# Substitutions in a minibinder against arginine decarboxylase

The target is arginine decarboxylase from Alteromonas, or possibly one domain of it. Its site is a helical face with a neighbouring loop.

Target sequence: MYQPPYKIENLDNWICITLRGVWDMATNIQYLSALANELNAKKGKSFNIAVDMRGWVVPFSEITERIKAPIHLDRRNQRCEVWLEEQGMKVDHIADKFFNEQHVKLTRTYSSSDFLAHIKVLENEPLVSHMSQWLQQNQVDKQN

Starting binder, 64 residues: SDEEFEEKMEQALDQFEEILRNEYGEDEEEVKEIRSALRNLFKALRNSGESFEEIYSYVRSFFT

Predicted structure:
């Protein structure tokens, strides 16, 4: 089953992102361009971000700290970000850059149930249900 | 000024397109798509308040 390398969707005031598979430089550039557009579209409006990283292979070149300069995507009105990671996924360096450069509350989770439990603390049941459907629609296919 | 930014941006995009073509120039359509994404990224980062020099340095790092 083919899955796109990334997908960015809006669900109420949440930007919902899936990251999948092995990325090359072109994909990374295209993702950053798309993300920057979504953030700029939120100018003056409060929003949150959910990132589903299941099945994503963190680009090895990206974890070597090649991008050291602080470049600021427009997160001024972002309140929180919730990640769904896989166990053992090595994204601590990304989390560190995020905390050090942004005043956004980051919550990291490692299962769909923990992810939805955190969404439930923040949102009402209709949005939690939509988030659950979003996760189910984007389940990782572990087969080719 | 907006005009100066646009001129510098297009010059940088020309440079990046040449790099992409020489290293990954198997598909001109992909090169054009990446160029379009880079233009969009430059403009979006400018709207966030970043200078051309900061944006250029950030984007250039993808190619090193």
């Amino acid at each position: 089953m083919y899955q796109p390398p990334y997908k960015i969707e809006n669900l109420d005031n949440w930007i919902c992102i899936t990251l999948r598979g092995v990325w090359d430089m072109a994909t990374n550039i295209q993702y950053l361009s798309a993300l920057a557009n979504e953030l700029n579209a939120k100018k003056g409006k409060s929003f949150n971000i959910a990132v589903d990283m299941r099945g994503w292979v963190v680009p090895f070149s990206e974890i070597t700290e090649r991008i050291k300069a602080p470049i600021h995507l427009d997160r001024r009105n972002q309140r929180c970000e919730v990640w769904l990671e896989e166990q053992g996924m090595k994204v601590d360096h990304i989390a560190d850059k995020f905390f050090n450069e942004q005043h956004v509350k980051l919550t990291r989770t490692y299962s769909s149930s923990d992810f939805l439990a955190h969404i439930k603390v923040l949102e009402n049941e209709p949005l939690v249900s939509h988030m659950s459907q979003w996760l189910q629609q984007n389940q990782v296919d572990k087969q080719n | 000024s907006d005009e100066e930014f646009e001129e510098k941006m297009e010059q940088a995009l020309d440079q990046f397109e040449e790099i992409l073509r020489n290293e990954y120039g198997e598909d001109e359509e992909e090169v054009k798509e990446i160029r379009s994404a880079l233009r969009n990224l430059f403009k979006a980062l400018r709207n966030s308040g970043e200078s051309f020099e900061e944006i250029y340095s950030y984007v250039r790092s993808f190619f090193t």

Nothing here is measured in a laboratory: every structure and outcome is a computational prediction.

The binder's second helix lies along the target helix, placing I34 on target A26, L38 on target I29 and L41 on target L32 and S33. Its third helix adds the aromatic Y58, F62 and F63. Residues belong to the binder unless marked as the target's.

## F16N and S51P

What comes of F16N in the first helix and S51P in a loop? The design ranks better than the start and becomes the running best. Neither position has a steady target contact before or after, though L45 newly meets target L73. Proline may stiffen the loop, but the trial cannot separate the substitutions.

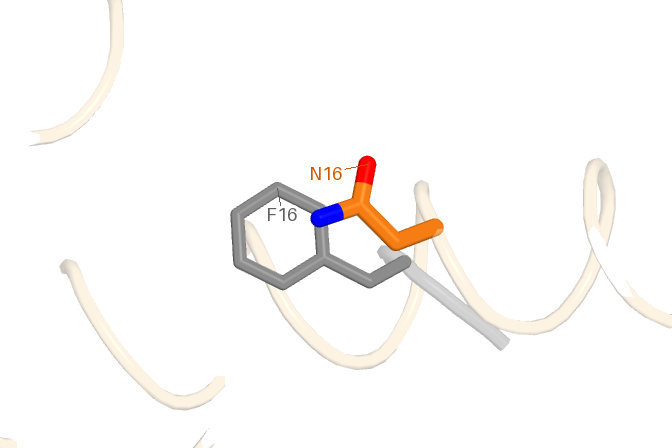
F16N, with no target residue near enough to draw; close-ups show old side chains gray, new ones orange and target residues blue. The close-ups each come from a single predicted structure, whose polar contacts are dashed; the text counts only contacts that most of the models share.

## Y24R, I34Y, L41H and S48L

How do Y24R, I34Y, L41H and S48L fare? They rank far worse, and the binder cannot be placed reliably. Polar histidine may suit target L32 poorly, while leucine lacks the hydroxyl that S48 offers the backbone of target H72.

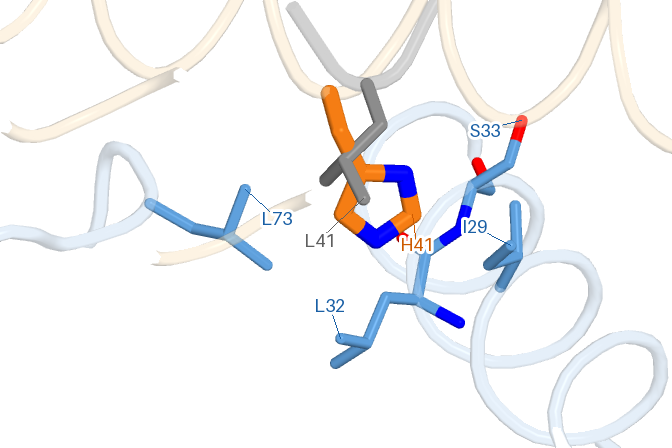
L41H on the earlier pose, beside target I29, L32, S33 and L73.

## K43L

Does K43L, in the second helix, matter? It ranks about the same and is not kept. Neither side chain steadily touches the target, so the added hydrophobic surface probably has no partner.

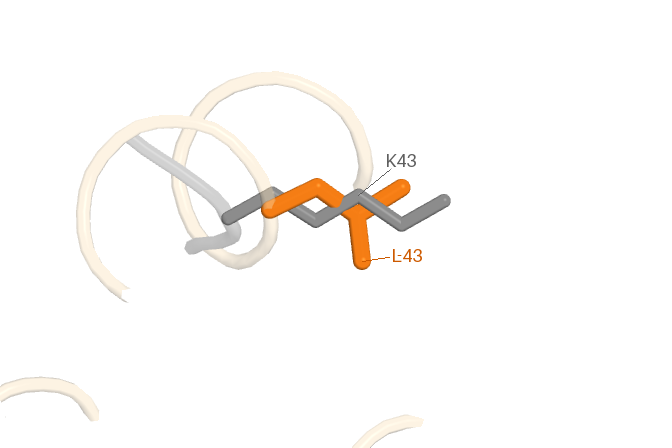
K43L, with no target residue within drawing distance.

## A44E and F62Y

What about A44E with F62Y? The pair ranks far worse, leaving the pose uncertain. Glutamate brings bulk and charge where alanine grazes target A36, H72 and L73. Tyrosine adds a hydroxyl to a ring resting on target N28 and L32. Either group could be costly to bury.

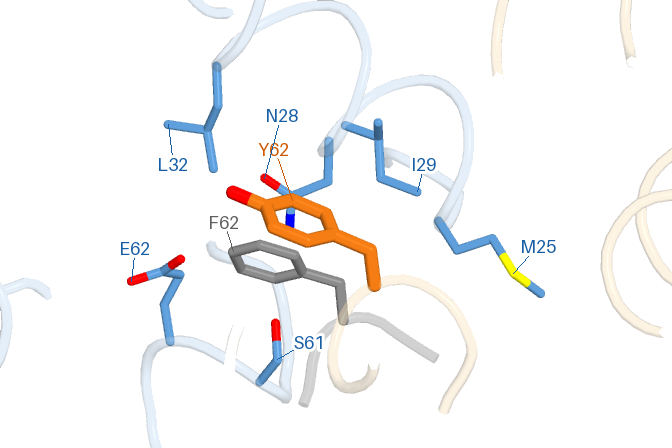
F62Y on the earlier pose, near target M25, N28, I29 and L32.

## N40S, E50K, S57A and Y58F

Where do N40S, E50K, S57A and Y58F lead? To a design that ranks better, so all four carry forward. The pose shifts, and K50 lies against target I71 while hydrogen-bonding to the backbone of target H72. F58 keeps tyrosine's contacts with target I67 and I71, and position 57 loses only a glancing touch.

Position 40 gives up hydrogen bonds to target S33 and N37, which suggests they are dispensable. No single substitution can take the credit.

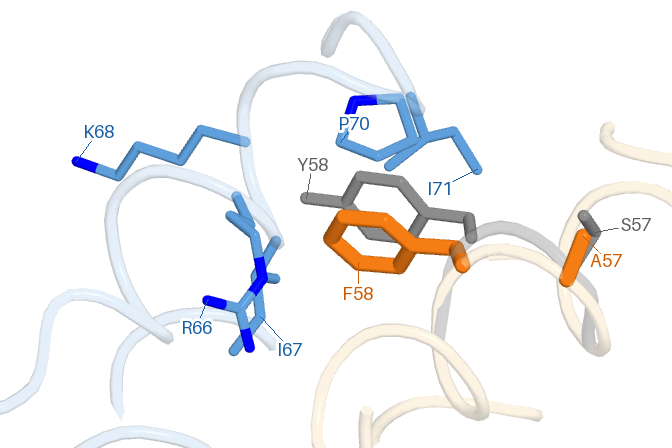
Y58F and S57A near target I67, P70 and I71, with the old binder laid onto the new pose.

## Y24L and A44V

What follows from Y24L and A44V? The ranking is essentially level, and neither is kept. Loop position 24 loses its faint touch on target M25. Valine meets target A36 and N37, whereas alanine meets target S33, so modest growth at 44 seems tolerable.

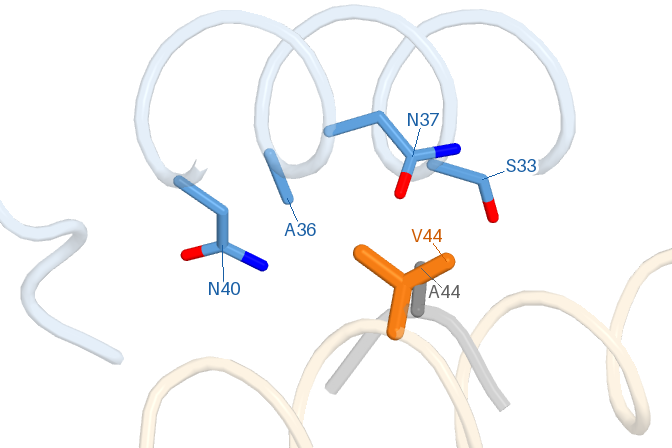
A44V beside target S33, A36, N37 and N40.

## L20W, E33Y, K50W and E54S

How does the binder take L20W, E33Y, K50W and E54S? It ranks far worse, with no dependable placement. Tyrosine removes a negative charge near target D24, but three large rings may crowd the binder or its interface. K50 and E54, both resting on target I71, are also replaced.

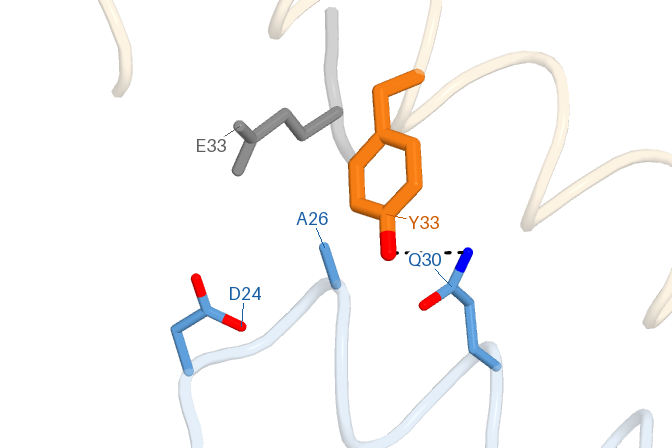
E33Y near target D24, A26 and Q30.

## Y24M

And Y24M alone? It ranks better and joins the running best. Tyrosine only brushes target M25, and methionine has no steady target contact. The gain belongs to this substitution, but the contacts do not explain it.

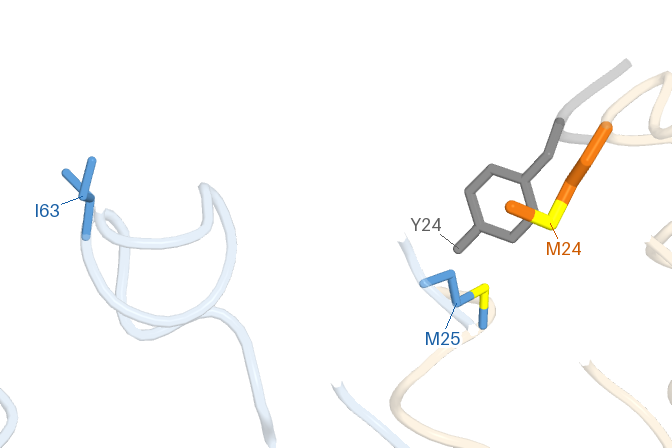
Y24M with target M25 and I63.

## E30R, I34E, E54R and F62L

What do E30R, I34E, E54R and F62L do together? They rank far worse. Although the like-charge pairing of E30 with target D24 disappears, position 34 leaves target M25 and A26, and position 54 leaves target I71. L62 still reaches target I29. Lost packing plausibly outweighs any electrostatic relief.

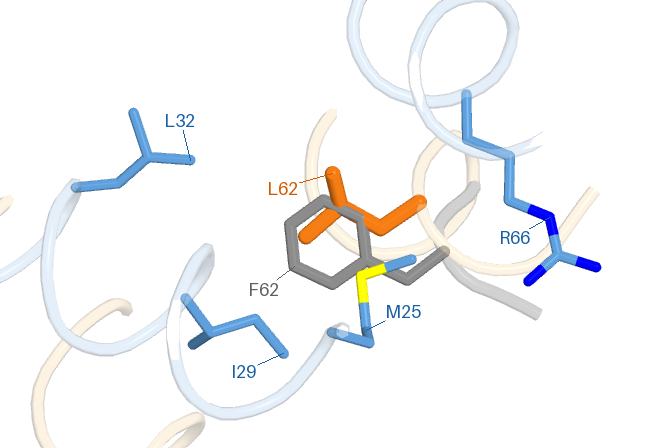
F62L among target M25, I29, L32 and R66.

## A37E and F63I

How do A37E and F63I compare with the running best? This variant ranks far worse, and its position is unresolved. A37 sits against target I29, probably leaving little room for a carboxylate. Isoleucine may also cover target M25 less well than the F63 ring.

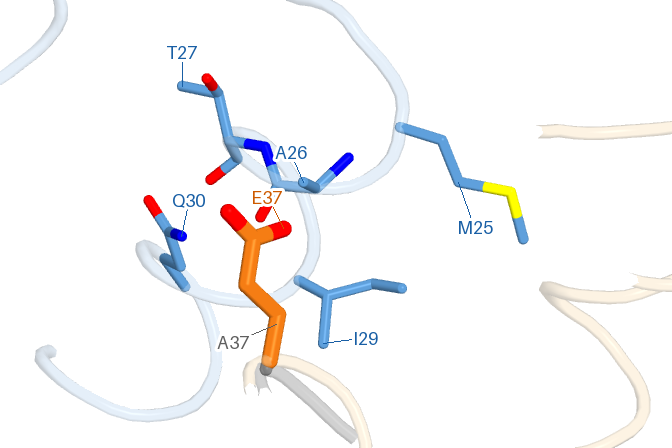
A37E on the earlier pose, near target A26, I29 and Q30.

## L38S, N47K and Y56F

What happens with L38S, N47K and Y56F? The result ranks better, and all three are kept. Lysine's long side chain rests on target N40, which asparagine only skims. Serine loses most of leucine's contact with target I29, while position 56 stays off the interface. Elsewhere, F62 gains target N28 and L32, so the benefit may come from packing being redistributed.

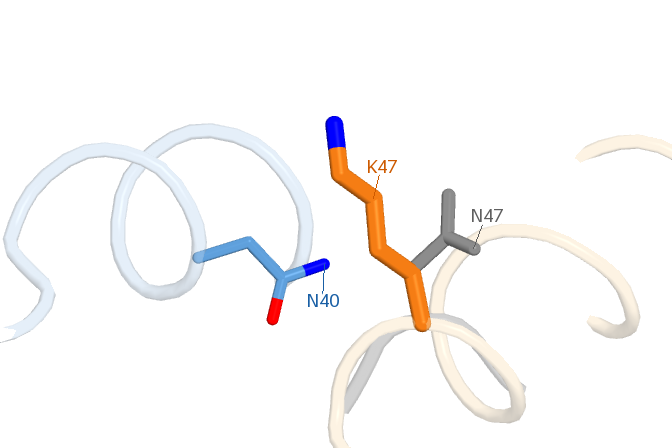
N47K beside target N40.

## I34G

What is the effect of I34G by itself? The design ranks far worse and has no trustworthy pose. Glycine removes the side chain covering target M25 and A26, and it also tends to loosen helices. Either effect could contribute, but here position 34 alone is responsible.

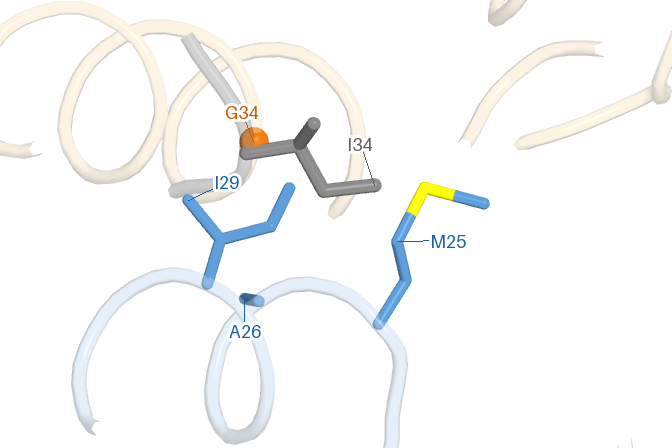
I34G on the earlier pose, facing target M25, A26 and I29.

## E33D, L41Q, A44E and S61N

Where do E33D, L41Q, A44E and S61N land? They rank far worse, without a settled pose. L41 nestles among target I29, L32 and S33, a largely nonpolar spot where glutamine's amide may lack partners. A44E appears in a second large drop, though again in company.

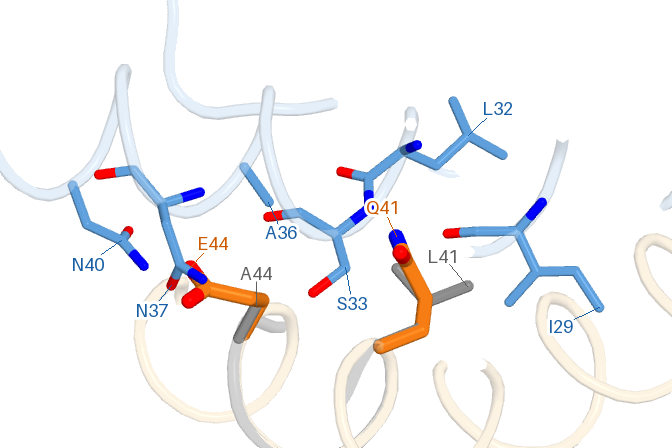
L41Q and A44E on the earlier pose, along target I29, L32, S33, A36 and N40.

## E30V, A44L, K47M and F62S

What of E30V, A44L, K47M and F62S? The combination ranks far worse, and its placement is doubtful. Serine is probably too small to span target N28, I29 and L32 as F62 does. The substitutions at 44 and 47 may also disturb contacts with target N40.

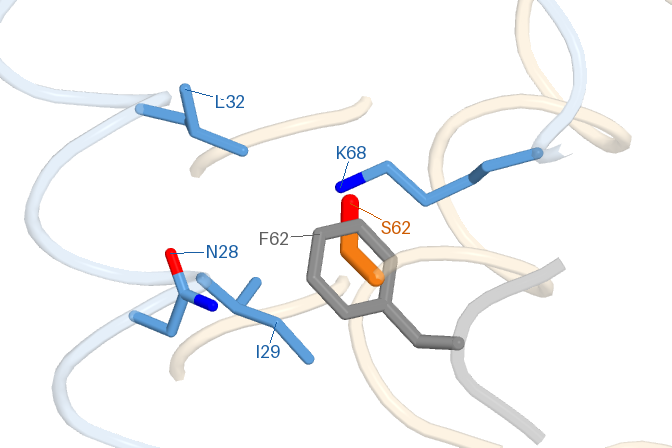
F62S on the earlier pose, with target N28, I29, L32 and K68.

## E54D and S61T

Do E54D and S61T, both in the third helix, change anything? Yes, the design ranks worse. Threonine gains a contact with target K68, but aspartate, one methylene shorter than glutamate, no longer reaches target I71. K47 and S48 also let go of target N40, and these losses may explain the decline.

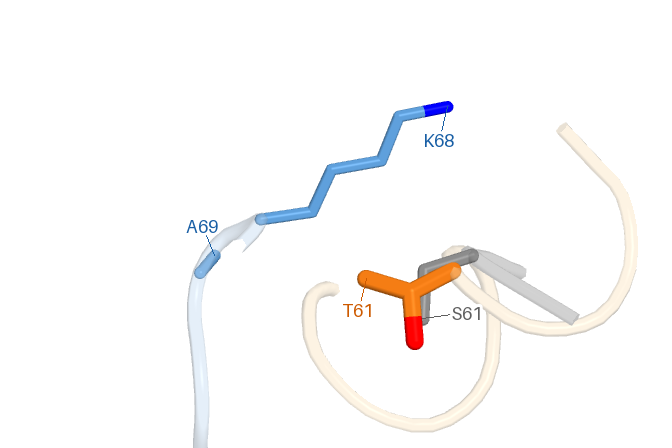
S61T beside target K68 and A69.

## A44W, K47L and S61K

How do A44W, K47L and S61K turn out? They rank far worse, and no reliable arrangement emerges. The backbone of A44 is close enough to hydrogen-bond to target N40, so tryptophan could wedge the helices apart.

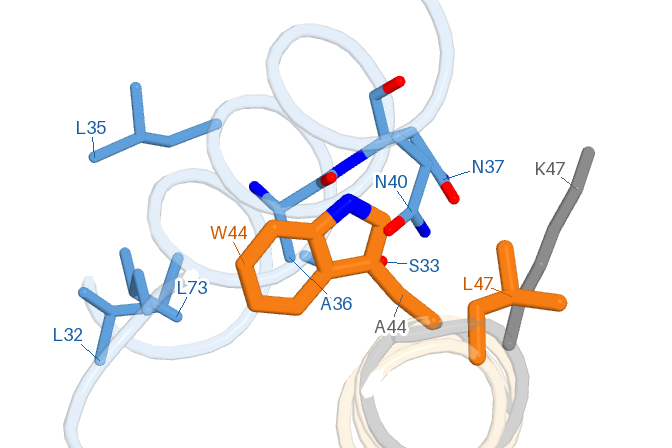
A44W and K47L on the earlier pose, near target A36, N37, N40 and L73.

## A37T, F58V and F63A

What results from A37T, F58V and F63A? A design that ranks far worse and cannot be positioned with confidence. It removes the rings covering target L32, I71 and M25 and adds a branched side chain beside target I29 and Q30. Both gaps and crowding are plausible causes.

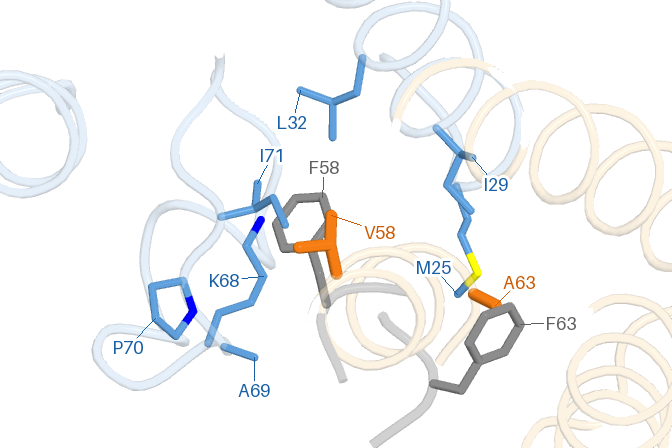
F58V and F63A on the earlier pose, with target M25, L32 and I71.

## E33N, I34M, S40L and K50H

And E33N, I34M, S40L and K50H? These rank far worse. In a shifted pose, N33 and L40 reach target Q30, M34 trades target M25 for target I29, and H50 moves from target I71 and H72 to target P70. L41 loses target L32 and S33, and the new contacts apparently fail to compensate.

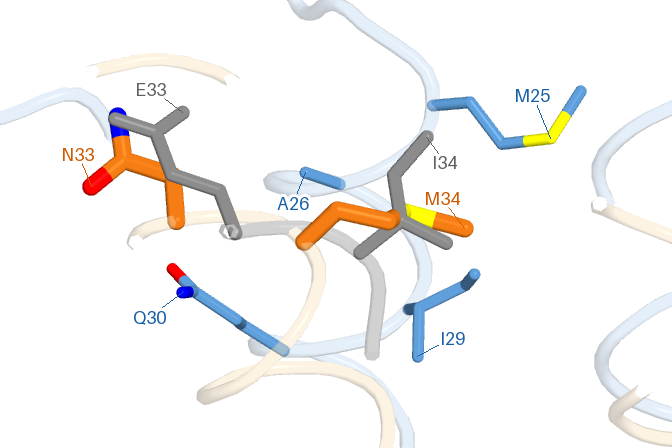
I34M and E33N near target M25, A26, I29 and Q30.

## What this target wants

The best design carries F16N, Y24M, L38S, N40S, N47K, E50K, S51P, Y56F, S57A and Y58F. It ranks far better than the start, and its interface is predicted with confidence.

Final sequence: SDEEFEEKMEQALDQNEEILRNEMGEDEEEVKEIRSASRSLFKALRKSGKPFEEIFAFVRSFFT

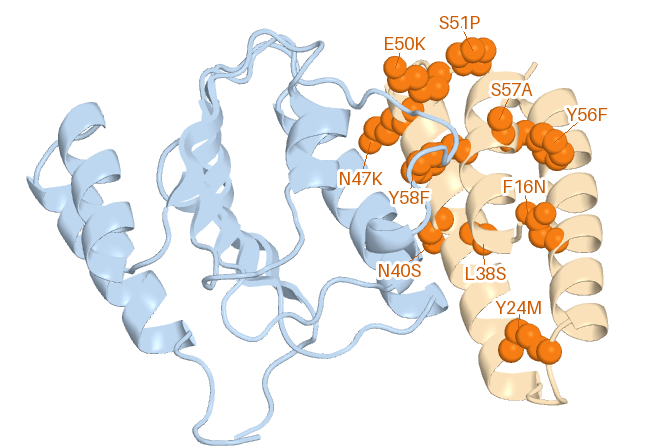
The final complex, with the target pale blue, the binder pale orange and side chains that differ from the start as orange spheres.

The predictions favor hydrophobic cover for the target helix: I34 on target M25 and A26, L41 on target I29 and L32, and phenylalanines at 58, 62 and 63. They favor small side chains at 37 and 44, where the helices approach closely. At the rim, they favor long side chains that pack despite their charged tips, with K47 on target N40 and both K50 and E54 on target I71, while S48 hydrogen-bonds to target N40.

They disfavor glycine at 34 and, on the weaker evidence of combined substitutions, polar residues at 41, large or charged ones at 37 and 44, and loss of the interface rings. Removing negative charge near target D24 is never tested alone, so its value remains open.